A glutamine surrounded by aromatic side chains marks the middle of a largely helical site on the target, a NusB/RsmB/TIM44 domain-containing protein from unclassified Candidatus Gracilibacteria. The binder is a 66-residue minibinder that faces this site with its first and third helices. Every structure and binding outcome here comes from computation, and none has been measured.

Target sequence: MKQNNRKRTRHFLFQKLYAKSFNNYNEETFLDSFYKNVFVFGIDEDYLSQMESLIEKKEEYLIYIFHKYAPKFDIKNTDIIYILPVFIGLTEMLYLKEEIPPKVSINEAIELSKLFGTETTKKVVNGILNKVFKDYDNLVKELEELNLKKGYSFFTK

Starting binder: HLSPEELMIKITGLALKSHYSDSKKEKEEILRELQEIKKNSKDPKVRKLAQNHIDKVKRQIEEMDQ

The two are predicted to dock like this:
């Protein structure tokens, strides 16, 4: 019941973040269009609010982690639609681990990539998130010492 | 008229609607919408994403016949 709402909320979150990456984003227009065309069921509002805020607030760290574990991947020349599952999975693993087991976060991010992306995208998501899982303690210590400045951003124009 | 960006959002919304649908008829309607988007768009990103989801929806429909 709650898990079913959260899975569906991940789909909603994906769509909202994708829309927000465009210069012409308008929240009322998005909500009106999205609800009329896609969803008639409940949303986990606490999860949605937390994740949306965290992803935007921590974007530079999410990009750093992406580069750390996939250094040959050219994130600047990749459509955000294929990157968002990594961002969602990472944010859950780093900030919601008390509520969501990391293996669940990895599996759900892979499912997002299967729904919206390609097999290549799925392999990248699986690779990055499993490396983060294995390297978690070192990564967290590294992040605590970093003070990253805003740089390239999908959401800040 | 929808911009390429608005079309990309519509395509992913249609993909989700199909994912949640238990109706073959509804999936066939979604397939027609995706095909129309691809036919009428000159934007390569829109065309590629539309085709990706056309293929996925066709597979979903085929699996319902088994």
């Amino acid at each position: 019941m709650k898990q079913n709402n959260r899975k569906r909320t991940r789909h909603f979150l994906f769509q909202k973040l994708y829309a927000k990456s465009f210069n012409n984003y308008n929240e009322e227009t998005f909500l009106d269009s999205f609800y009329k065309n896609v969803f008639v069921f409940g949303i986990d509002e606490d999860y949605l609010s937390q994740m949306e805020s965290l992803i935007e607030k921590k974007e530079e760290y999410l990009i750093y982690i992406f580069h750390k574990y996939a250094p040959k991947f050219d994130i600047k020349n990749t459509d955000i639609i294929y990157i968002l599952p990594v961002f969602i999975g990472l944010t859950e693993m780093l900030y919601l681990k008390e509520e969501i087991p990391p293996k669940v976060s990895i599996n759900e991010a892979i499912e997002l990539s299967k729904l919206f992306g390609t097999e290549t995208t799925k392999k990248v998501v699986n690779g990055i998130l499993n490396k983060v899982f294995k390297d978690y303690d070192n990564l967290v210590k590294e992040l605590e010492e970093l003070n990253l400045k805003k740089g390239y951003s999908f959401f800040t124009k | 008229h929808l911009s390429p960006e608005e079309l990309m959002i519509k395509i992913t919304g249609l993909a989700l609607k199909s994912h949640y649908s238990d109706s073959k008829k509804e999936k066939e309607e979604i397939l027609r919408e995706l095909q129309e988007i691809k036919k009428n768009s000159k934007d390569p990103k829109v065309r590629k994403l539309a085709q990706n989801h056309i293929d996925k929806v066709k597979r979903q429909i085929e699996e319902m016949d088994q």

All replacements are in the binder. Each variant is built on the best design so far and compared with it, beginning with the starting binder.

## Positions 5 and 20

Glu5, which rests on target Phe22, becomes Lys. Tyr20, which lies against target Arg8, His11, Phe39 and Phe41 and hydrogen-bonds to His11, becomes Val. In what direction, if any, would predicted binding move?

Sharply downward. Lys5 still meets Phe22, but Val20 only grazes target Val38. Valine is probably too short to stand in for the ring, though either replacement may contribute. The starting binder stays.

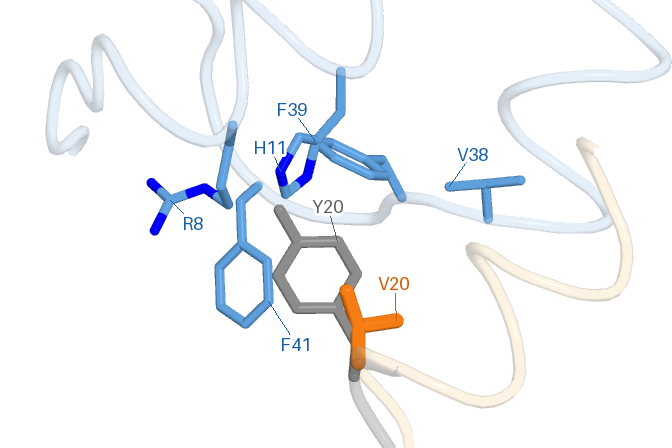
Tyr20 to Val near target Arg8, His11, Val38, Phe39 and Phe41, with the old side chain gray, the new one orange and target residues blue. Here and below, any dashes link polar atoms that lie close in one sampled model; the text follows the consensus of the predictions, so the two can differ.

## Positions 9, 16 and 20

This variant changes Ile9 to Glu, Leu16 to Val and Tyr20 to Leu. Ile9 touches target Ala19 and Phe22, Leu16 nestles among target His11, Gln15, Phe34, Val38, Phe39, Leu115 and Phe116, and Tyr20 bonds to His11. What is the expected outcome?

Greatly impaired binding is predicted, with no reliable placement of the binder. Adding charge at one hydrophobic contact while shrinking others plausibly removes too much, but the effects cannot be separated.

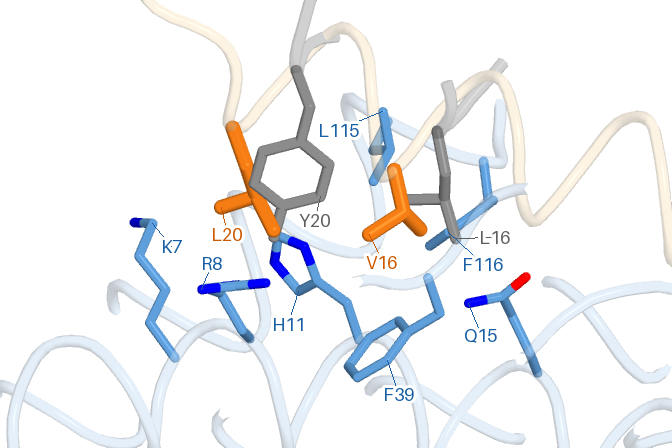
Leu16 to Val and Tyr20 to Leu near target Arg8, His11, Gln15, Phe39 and Phe116.

## Position 13

Gly13, on the first helix, hardly reaches target Gln15 and Val38. How would binding shift if the binder took on Gly13 to His?

It is predicted to strengthen. His13 hydrogen-bonds to target Gln15 and Ser33 and fits against Phe30, Phe34 and Val38. The ring seems to fill vacant space while offering polar partners to its neighbors. His13 is carried forward.

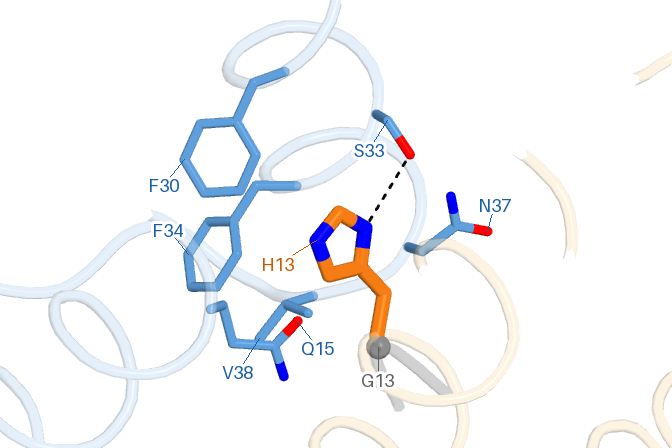
Gly13 to His among target Gln15, Phe30, Ser33, Phe34 and Val38.

## Position 17

Lys17 leans on target Asn37. Which way, if at all, would Lys17 to His move predicted binding?

Downward. His17 makes only faint contact with Asn37, and binder His13 loses target Phe30. A rigid ring may be awkward at this spot, and it is not kept.

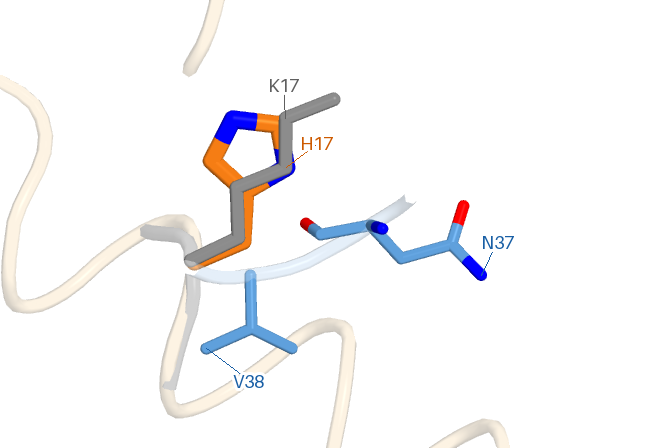
Lys17 to His beside target Asn37 and Val38.

## Positions 3, 5 and 9

Loop residue Ser3, which skims target Asn24, becomes Asn. Glu5, on target Phe22, becomes Trp, and Ile9, on target Tyr18, Ala19 and Phe22, becomes Val. How is the outcome best described?

Impaired binding, in the model. Asn3 finds no stable partner, Trp5 spreads over target Ala19, Phe22, Asn24 and Tyr25, and Val9 trades Phe22 for Phe30. The tryptophan's wider reach apparently does not make up for the other changes, or carries a cost of its own.

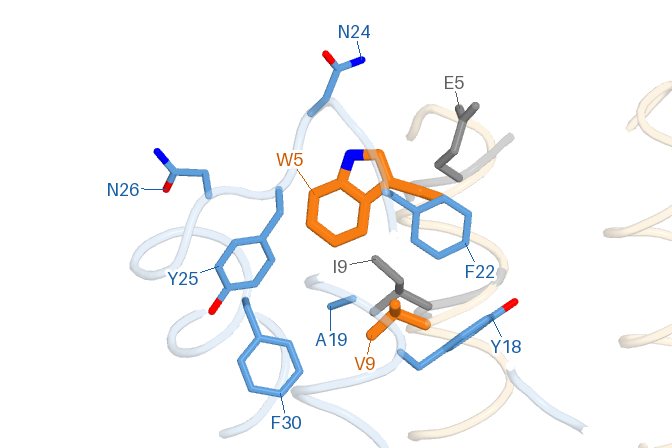
Ile9 to Val and Glu5 to Trp near target Tyr18, Ala19, Phe22, Asn24 and Tyr25.

## Position 5

Glu5 lies against target Phe22. How would binding respond to Glu5 to Lys alone?

It would likely weaken, according to the prediction. Lys5 keeps the Phe22 contact, while binder His13 slips from target Phe30 and Ser33. The local contacts do not explain the loss. It is milder than when Val20 came along, which hints that losing Tyr20 was costly, although the parent designs differ.

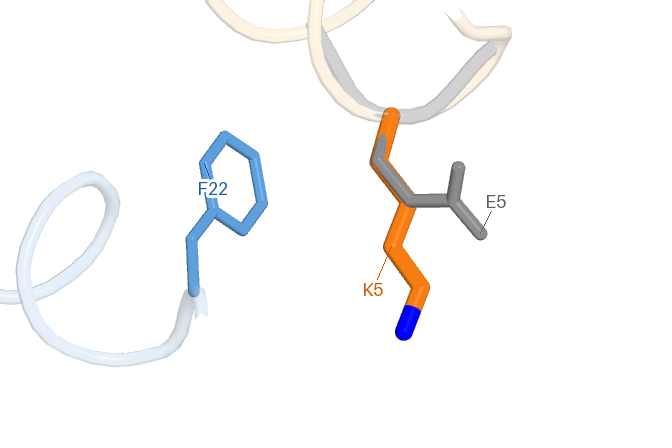
Glu5 to Lys at target Phe22, with the old binder laid onto the new pose.

## Position 16

Leu16 now sits against target His11, Phe34 and Val38. Where would Leu16 to Arg take predicted binding?

Downward. Arg16 retains those neighbors and adds hydrogen bonds to target Gln15 and the backbone of Arg8, but binder His13 packs less fully. The new bonds probably fail to repay the cost of putting a charge in a largely hydrophobic hollow. Leu16 stays.

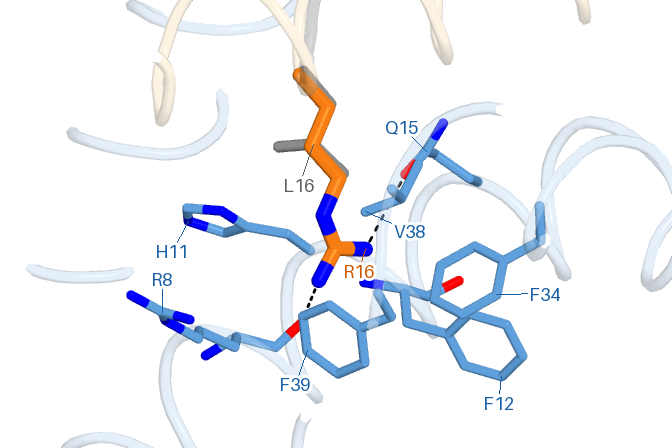
Leu16 to Arg among target Arg8, His11, Gln15, Phe34 and Val38.

## Positions 5, 12 and 49

This variant combines Glu5 to Gln, Thr12 to His and Leu49 to Phe. Glu5 touches target Phe22, Thr12 hydrogen-bonds to target Gln15 beside Tyr18 and Phe116, and Leu49, on the third helix, meets target Ile81. What outcome follows?

The model gives impaired binding. Gln5 and Phe49 keep the same partners, while His12 contacts target Ile81 and Phe116 and gives up the bonds to Gln15. That loss is a plausible cause, though it is not isolated.

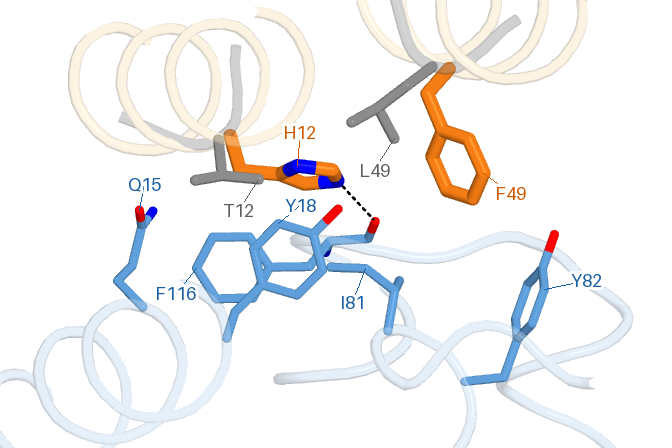
Thr12 to His and Leu49 to Phe near target Gln15, Tyr18, Ile81 and Phe116.

## Positions 5, 20 and 52

Glu5 touches target Phe22, Tyr20 bonds to target His11 amid Arg8, Val38 and Phe39, and Asn52 bonds to the backbone of target Gly117. How would binding shift with Glu5 to Ser, Tyr20 to Met and Asn52 to Ile?

It would probably strengthen, the model suggests. Ser5 keeps Phe22 and hydrogen-bonds to target Asn24, Met20 reaches target Arg8 and Phe41, and Ile52 brushes target Tyr82, Gly117 and Thr118. The serine's bond may help, but credit belongs to the set. All three are carried forward.

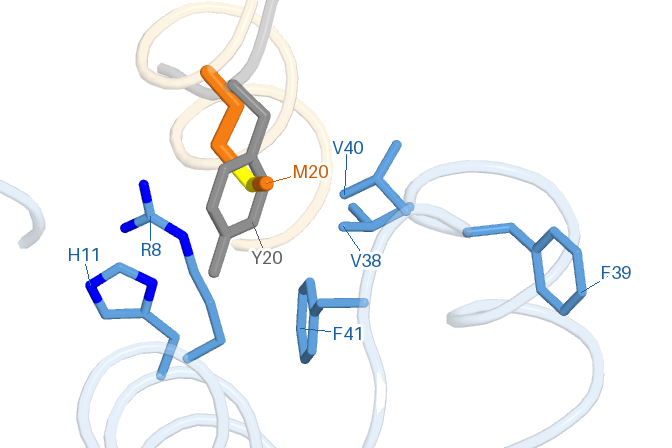
Tyr20 to Met near target Arg8, His11, Val38, Phe39 and Phe41.

## Positions 5, 10 and 13

Ser5, at target Phe22 and Asn24, becomes Tyr. Lys10, only just touching target Asn37, becomes Leu. His13, bonded to target Gln15 and set against Phe30, Ser33, Phe34 and Asn37, becomes Thr. In what direction would predicted binding go?

Steeply downward, and the binder can no longer be placed with confidence. Threonine is probably too short to fill the histidine's space, but the other replacements may share the blame.

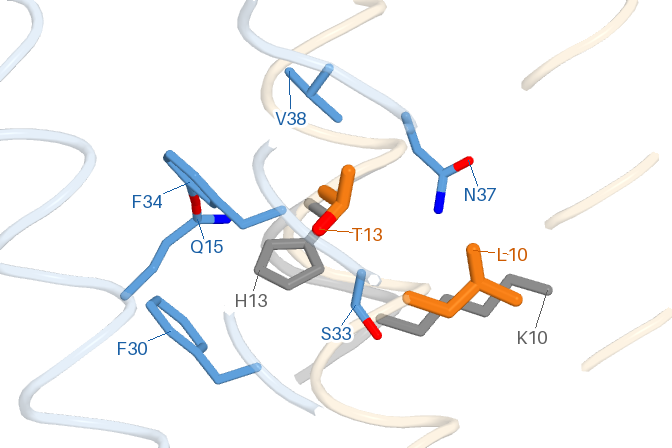
His13 to Thr and Lys10 to Leu near target Gln15, Phe30, Ser33, Phe34 and Asn37.

## Position 20

Met20 contacts target Arg8 and Phe41. What is the outcome of Met20 to Tyr?

Predicted binding is essentially unchanged. Tyr20 hydrogen-bonds to target His11 and touches Val38, apparently an even trade for the methionine's packing. The earlier gain therefore more likely came from Ser5 or Ile52. The best design so far keeps Met20.

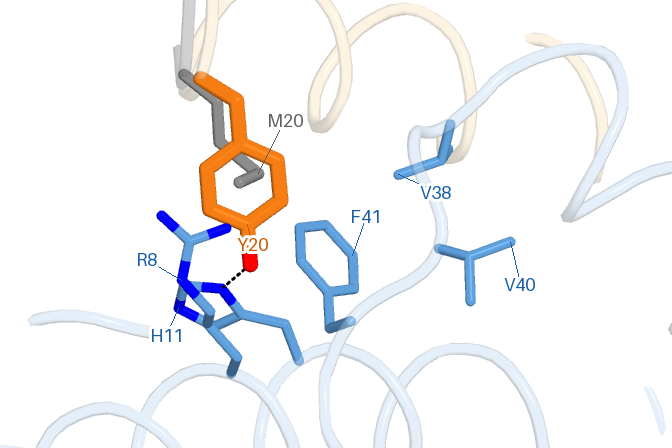
Met20 to Tyr near target Arg8, His11, Val38 and Phe41.

## Positions 5, 16 and 49

Ser5 meets target Phe22 and Asn24, Leu16 meets target His11 and Val38, and Leu49 meets target Ile81. How would binding shift with Ser5 to Met, Leu16 to Trp and Leu49 to Phe?

It is expected to weaken greatly. Met5 touches target Ala19, Phe22, Tyr25 and Thr29, and Phe49 stays on Ile81, but Trp16 merely grazes target Arg8 and His11. Binder Ile9 also leaves Ala19 and Phe22. Tryptophan may be too large for the hollow and pry the helix away, though it is not tested alone.

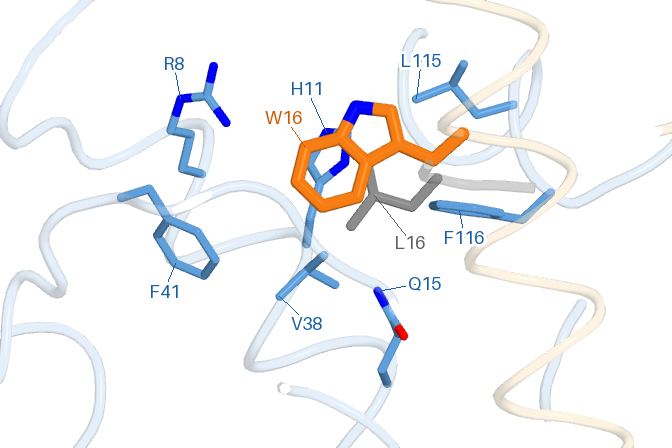
Leu16 to Trp near target Arg8, His11, Gln15, Val38 and Phe116.

## Positions 9, 19 and 20

Ile9, on target Ala19 and Phe22, becomes Phe. His19, on target Leu115, becomes Tyr, as does Met20, on target Arg8 and Phe41. Which way would predicted binding move?

Upward. Phe9 covers target Gln15, Tyr18, Ala19 and Phe22, Tyr19 spans target His11 and Leu115, and Tyr20 bonds to His11 again. Binder Lys45 also forms a salt bridge with target Asp79. Since Tyr20 alone made no clear difference, the broader rings at 9 and 19 are the likelier source. All three are carried forward.

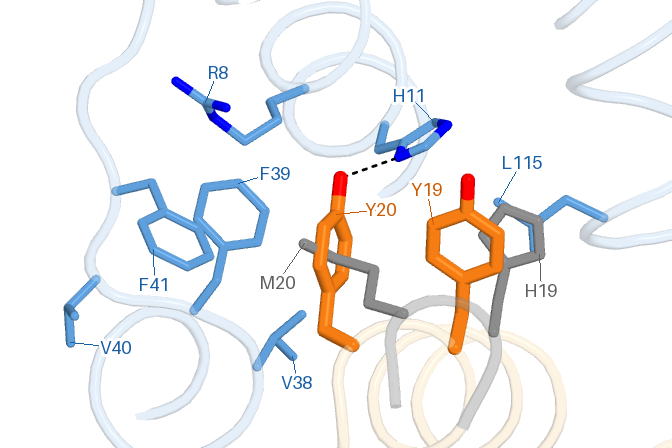
Met20 to Tyr and His19 to Tyr near target Arg8, His11, Val38, Phe39 and Leu115.

## Positions 17 and 33

Lys17 rests on target Asn37, while binder Glu33, on the second helix, has no lasting target contact. What comes of Lys17 to Gly with Glu33 to Lys?

Improved binding is predicted. Gly17 scarcely touches target Asn37 and Val38, and Lys33 remains off the interface. Yet binder His13 regains its bond to target Ser33, and Tyr20 reaches target Phe41. Removing a side chain may let the helix settle closer, although the distant charge reversal could also matter. Both are carried forward.

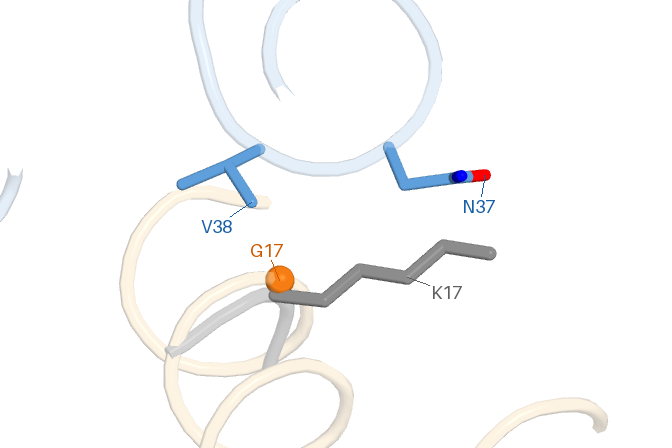
Lys17 to Gly beside target Asn37 and Val38.

## The ring at position 20

Tyr20 lies among target Arg8, His11, Val38, Phe39 and Phe41 and hydrogen-bonds to His11. How would binding shift with Tyr20 to Phe?

The prediction is a large weakening. The binder changes pose, Phe20 holds no consistent contact, and binder Phe9 leaves target Tyr18 and Ala19. Only a hydroxyl has gone, so a rigid ring here seems to need that anchor, whereas flexible methionine managed without it in an earlier design. Tyr20 stays.

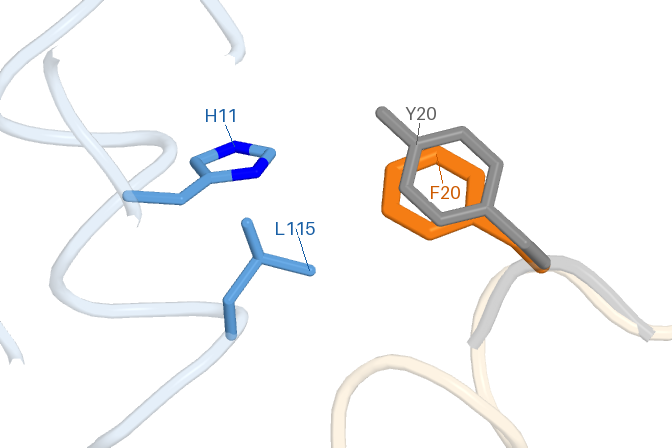
Tyr20 to Phe with target His11 and Leu115, the old binder laid onto the new pose.

## Positions 13 and 45

His13, bonded to target Gln15 and Ser33, becomes Gln. Lys45, salt-bridged to target Asp79, becomes His. In what direction, if any, would predicted binding move?

It stays about where it is. Gln13 preserves both hydrogen bonds, while His45 has little contact with Asp79. Glutamine appears able to do the histidine's job and the salt bridge appears dispensable, unless the effects cancel. Neither replacement is kept.

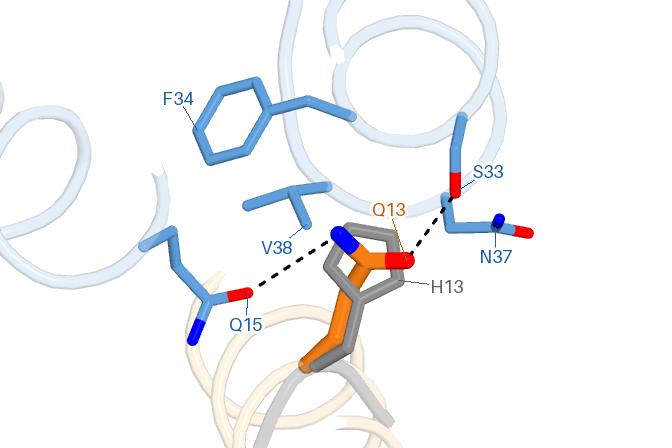
His13 to Gln among target Gln15, Ser33, Phe34 and Val38.

## Positions 6 and 52

Glu6 touches target Phe22, and Ile52 touches target Thr118. What is the outcome of Glu6 to Arg with Ile52 to Leu?

Impaired binding, by the prediction. Both retain their partners, and Arg6 adds a hydrogen bond to target Asn24, while binder Leu49 loses target Gly117. These modest changes offer no clear explanation.

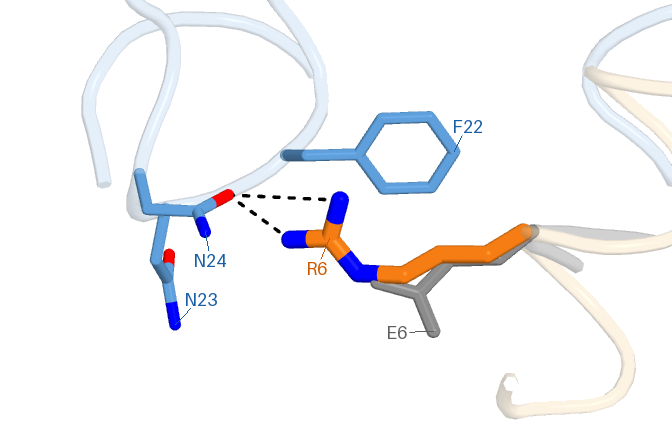
Glu6 to Arg near target Phe22, Asn23 and Asn24.

## Positions 6, 17 and 19

Glu6 sits on target Phe22, Gly17 is close to target Asn37 and Val38, and Tyr19 spans target His11 and Leu115. How would binding shift with Glu6 to Arg, Gly17 to Glu and Tyr19 to Glu?

It is modelled as weaker. Arg6 again bonds to target Asn24, Glu17 presses on Asn37, and Glu19 keeps Leu115 but loses His11. Crowding at 17 or the loss of the ring at 19 could be responsible, as could Arg6, which accompanies a second decline.

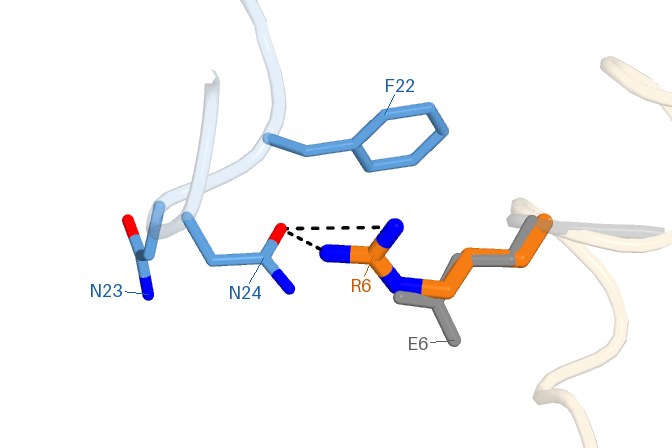
Glu6 to Arg beside target Phe22, Asn23 and Asn24.

## Positions 12 and 13

Thr12 hydrogen-bonds to target Gln15 and touches Phe116, while His13 bonds to target Gln15 and Ser33. Where would Thr12 to Leu with His13 to Leu take predicted binding?

Downward. Leu12 contacts target Tyr18, Ile81 and Phe116, and Leu13 contacts target Gln15, Ser33, Phe34 and Asn37. Of the pair's hydrogen bonds, only a backbone link to Gln15 is present. The added hydrophobic packing probably cannot compensate for covering polar groups without partnering them.

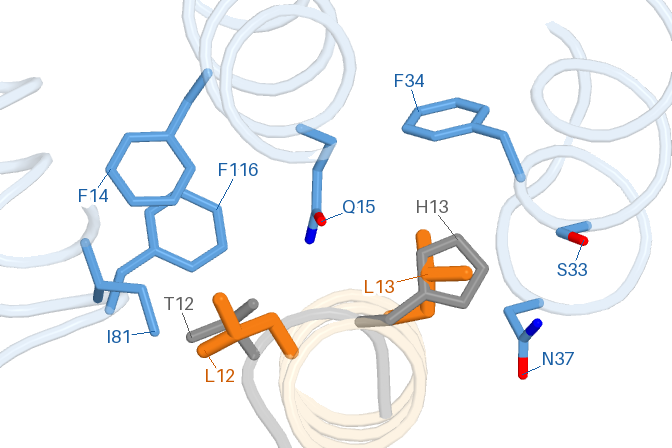
His13 to Leu and Thr12 to Leu around target Gln15, Ser33, Phe34, Ile81 and Phe116.

## The resulting design

The overall best is the variant that introduced Gly17 and Lys33. It also differs from the start by Ser5, Phe9, His13, Tyr19 and Ile52. It is predicted to bind far better than the starting binder, with a confidently modelled interface.

Final binder: HLSPSELMFKITHLALGSYYSDSKKEKEEILRKLQEIKKNSKDPKVRKLAQIHIDKVKRQIEEMDQ

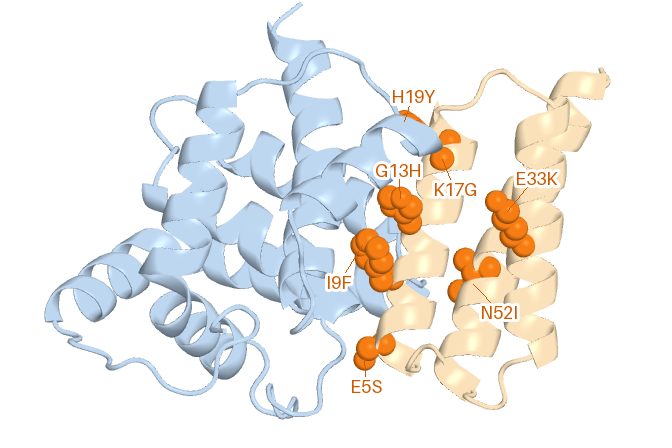
The final complex, with the target pale blue, the binder pale orange and the side chains that differ from the start as orange spheres.

## What this target wants

The predictions favor a first helix with polar side chains facing target Gln15 and hydrophobic packing on either side. Binder position 13 does well with His, or apparently Gln, bonding to target Gln15 and Ser33, and Thr12 supplies another partner for Gln15. Position 16 favors leucine in the hollow by target Phe34, Val38 and Phe116. Position 20 favors tyrosine bonded to target His11, with methionine comparable in an earlier design.

With less certainty, because they arrived in combinations, the predictions favor Phe9 over target Tyr18 and Phe22, Tyr19 on target Leu115, and small residues at 5 and 17. The third helix adds Leu49 on target Ile81, Ile52 on target Thr118, and bonds from His53 and Lys56 to the target backbone at Phe116 and Lys114.

The clearest things to avoid are Phe at 20, Arg at 16, His at 17 and Lys at 5, each of which lowers predicted binding alone. Combined replacements also argue against shrinking or enlarging Leu16, placing Val or Leu at 20, and making both 12 and 13 hydrophobic. An added contact or hydrogen bond does not by itself ensure a better prediction.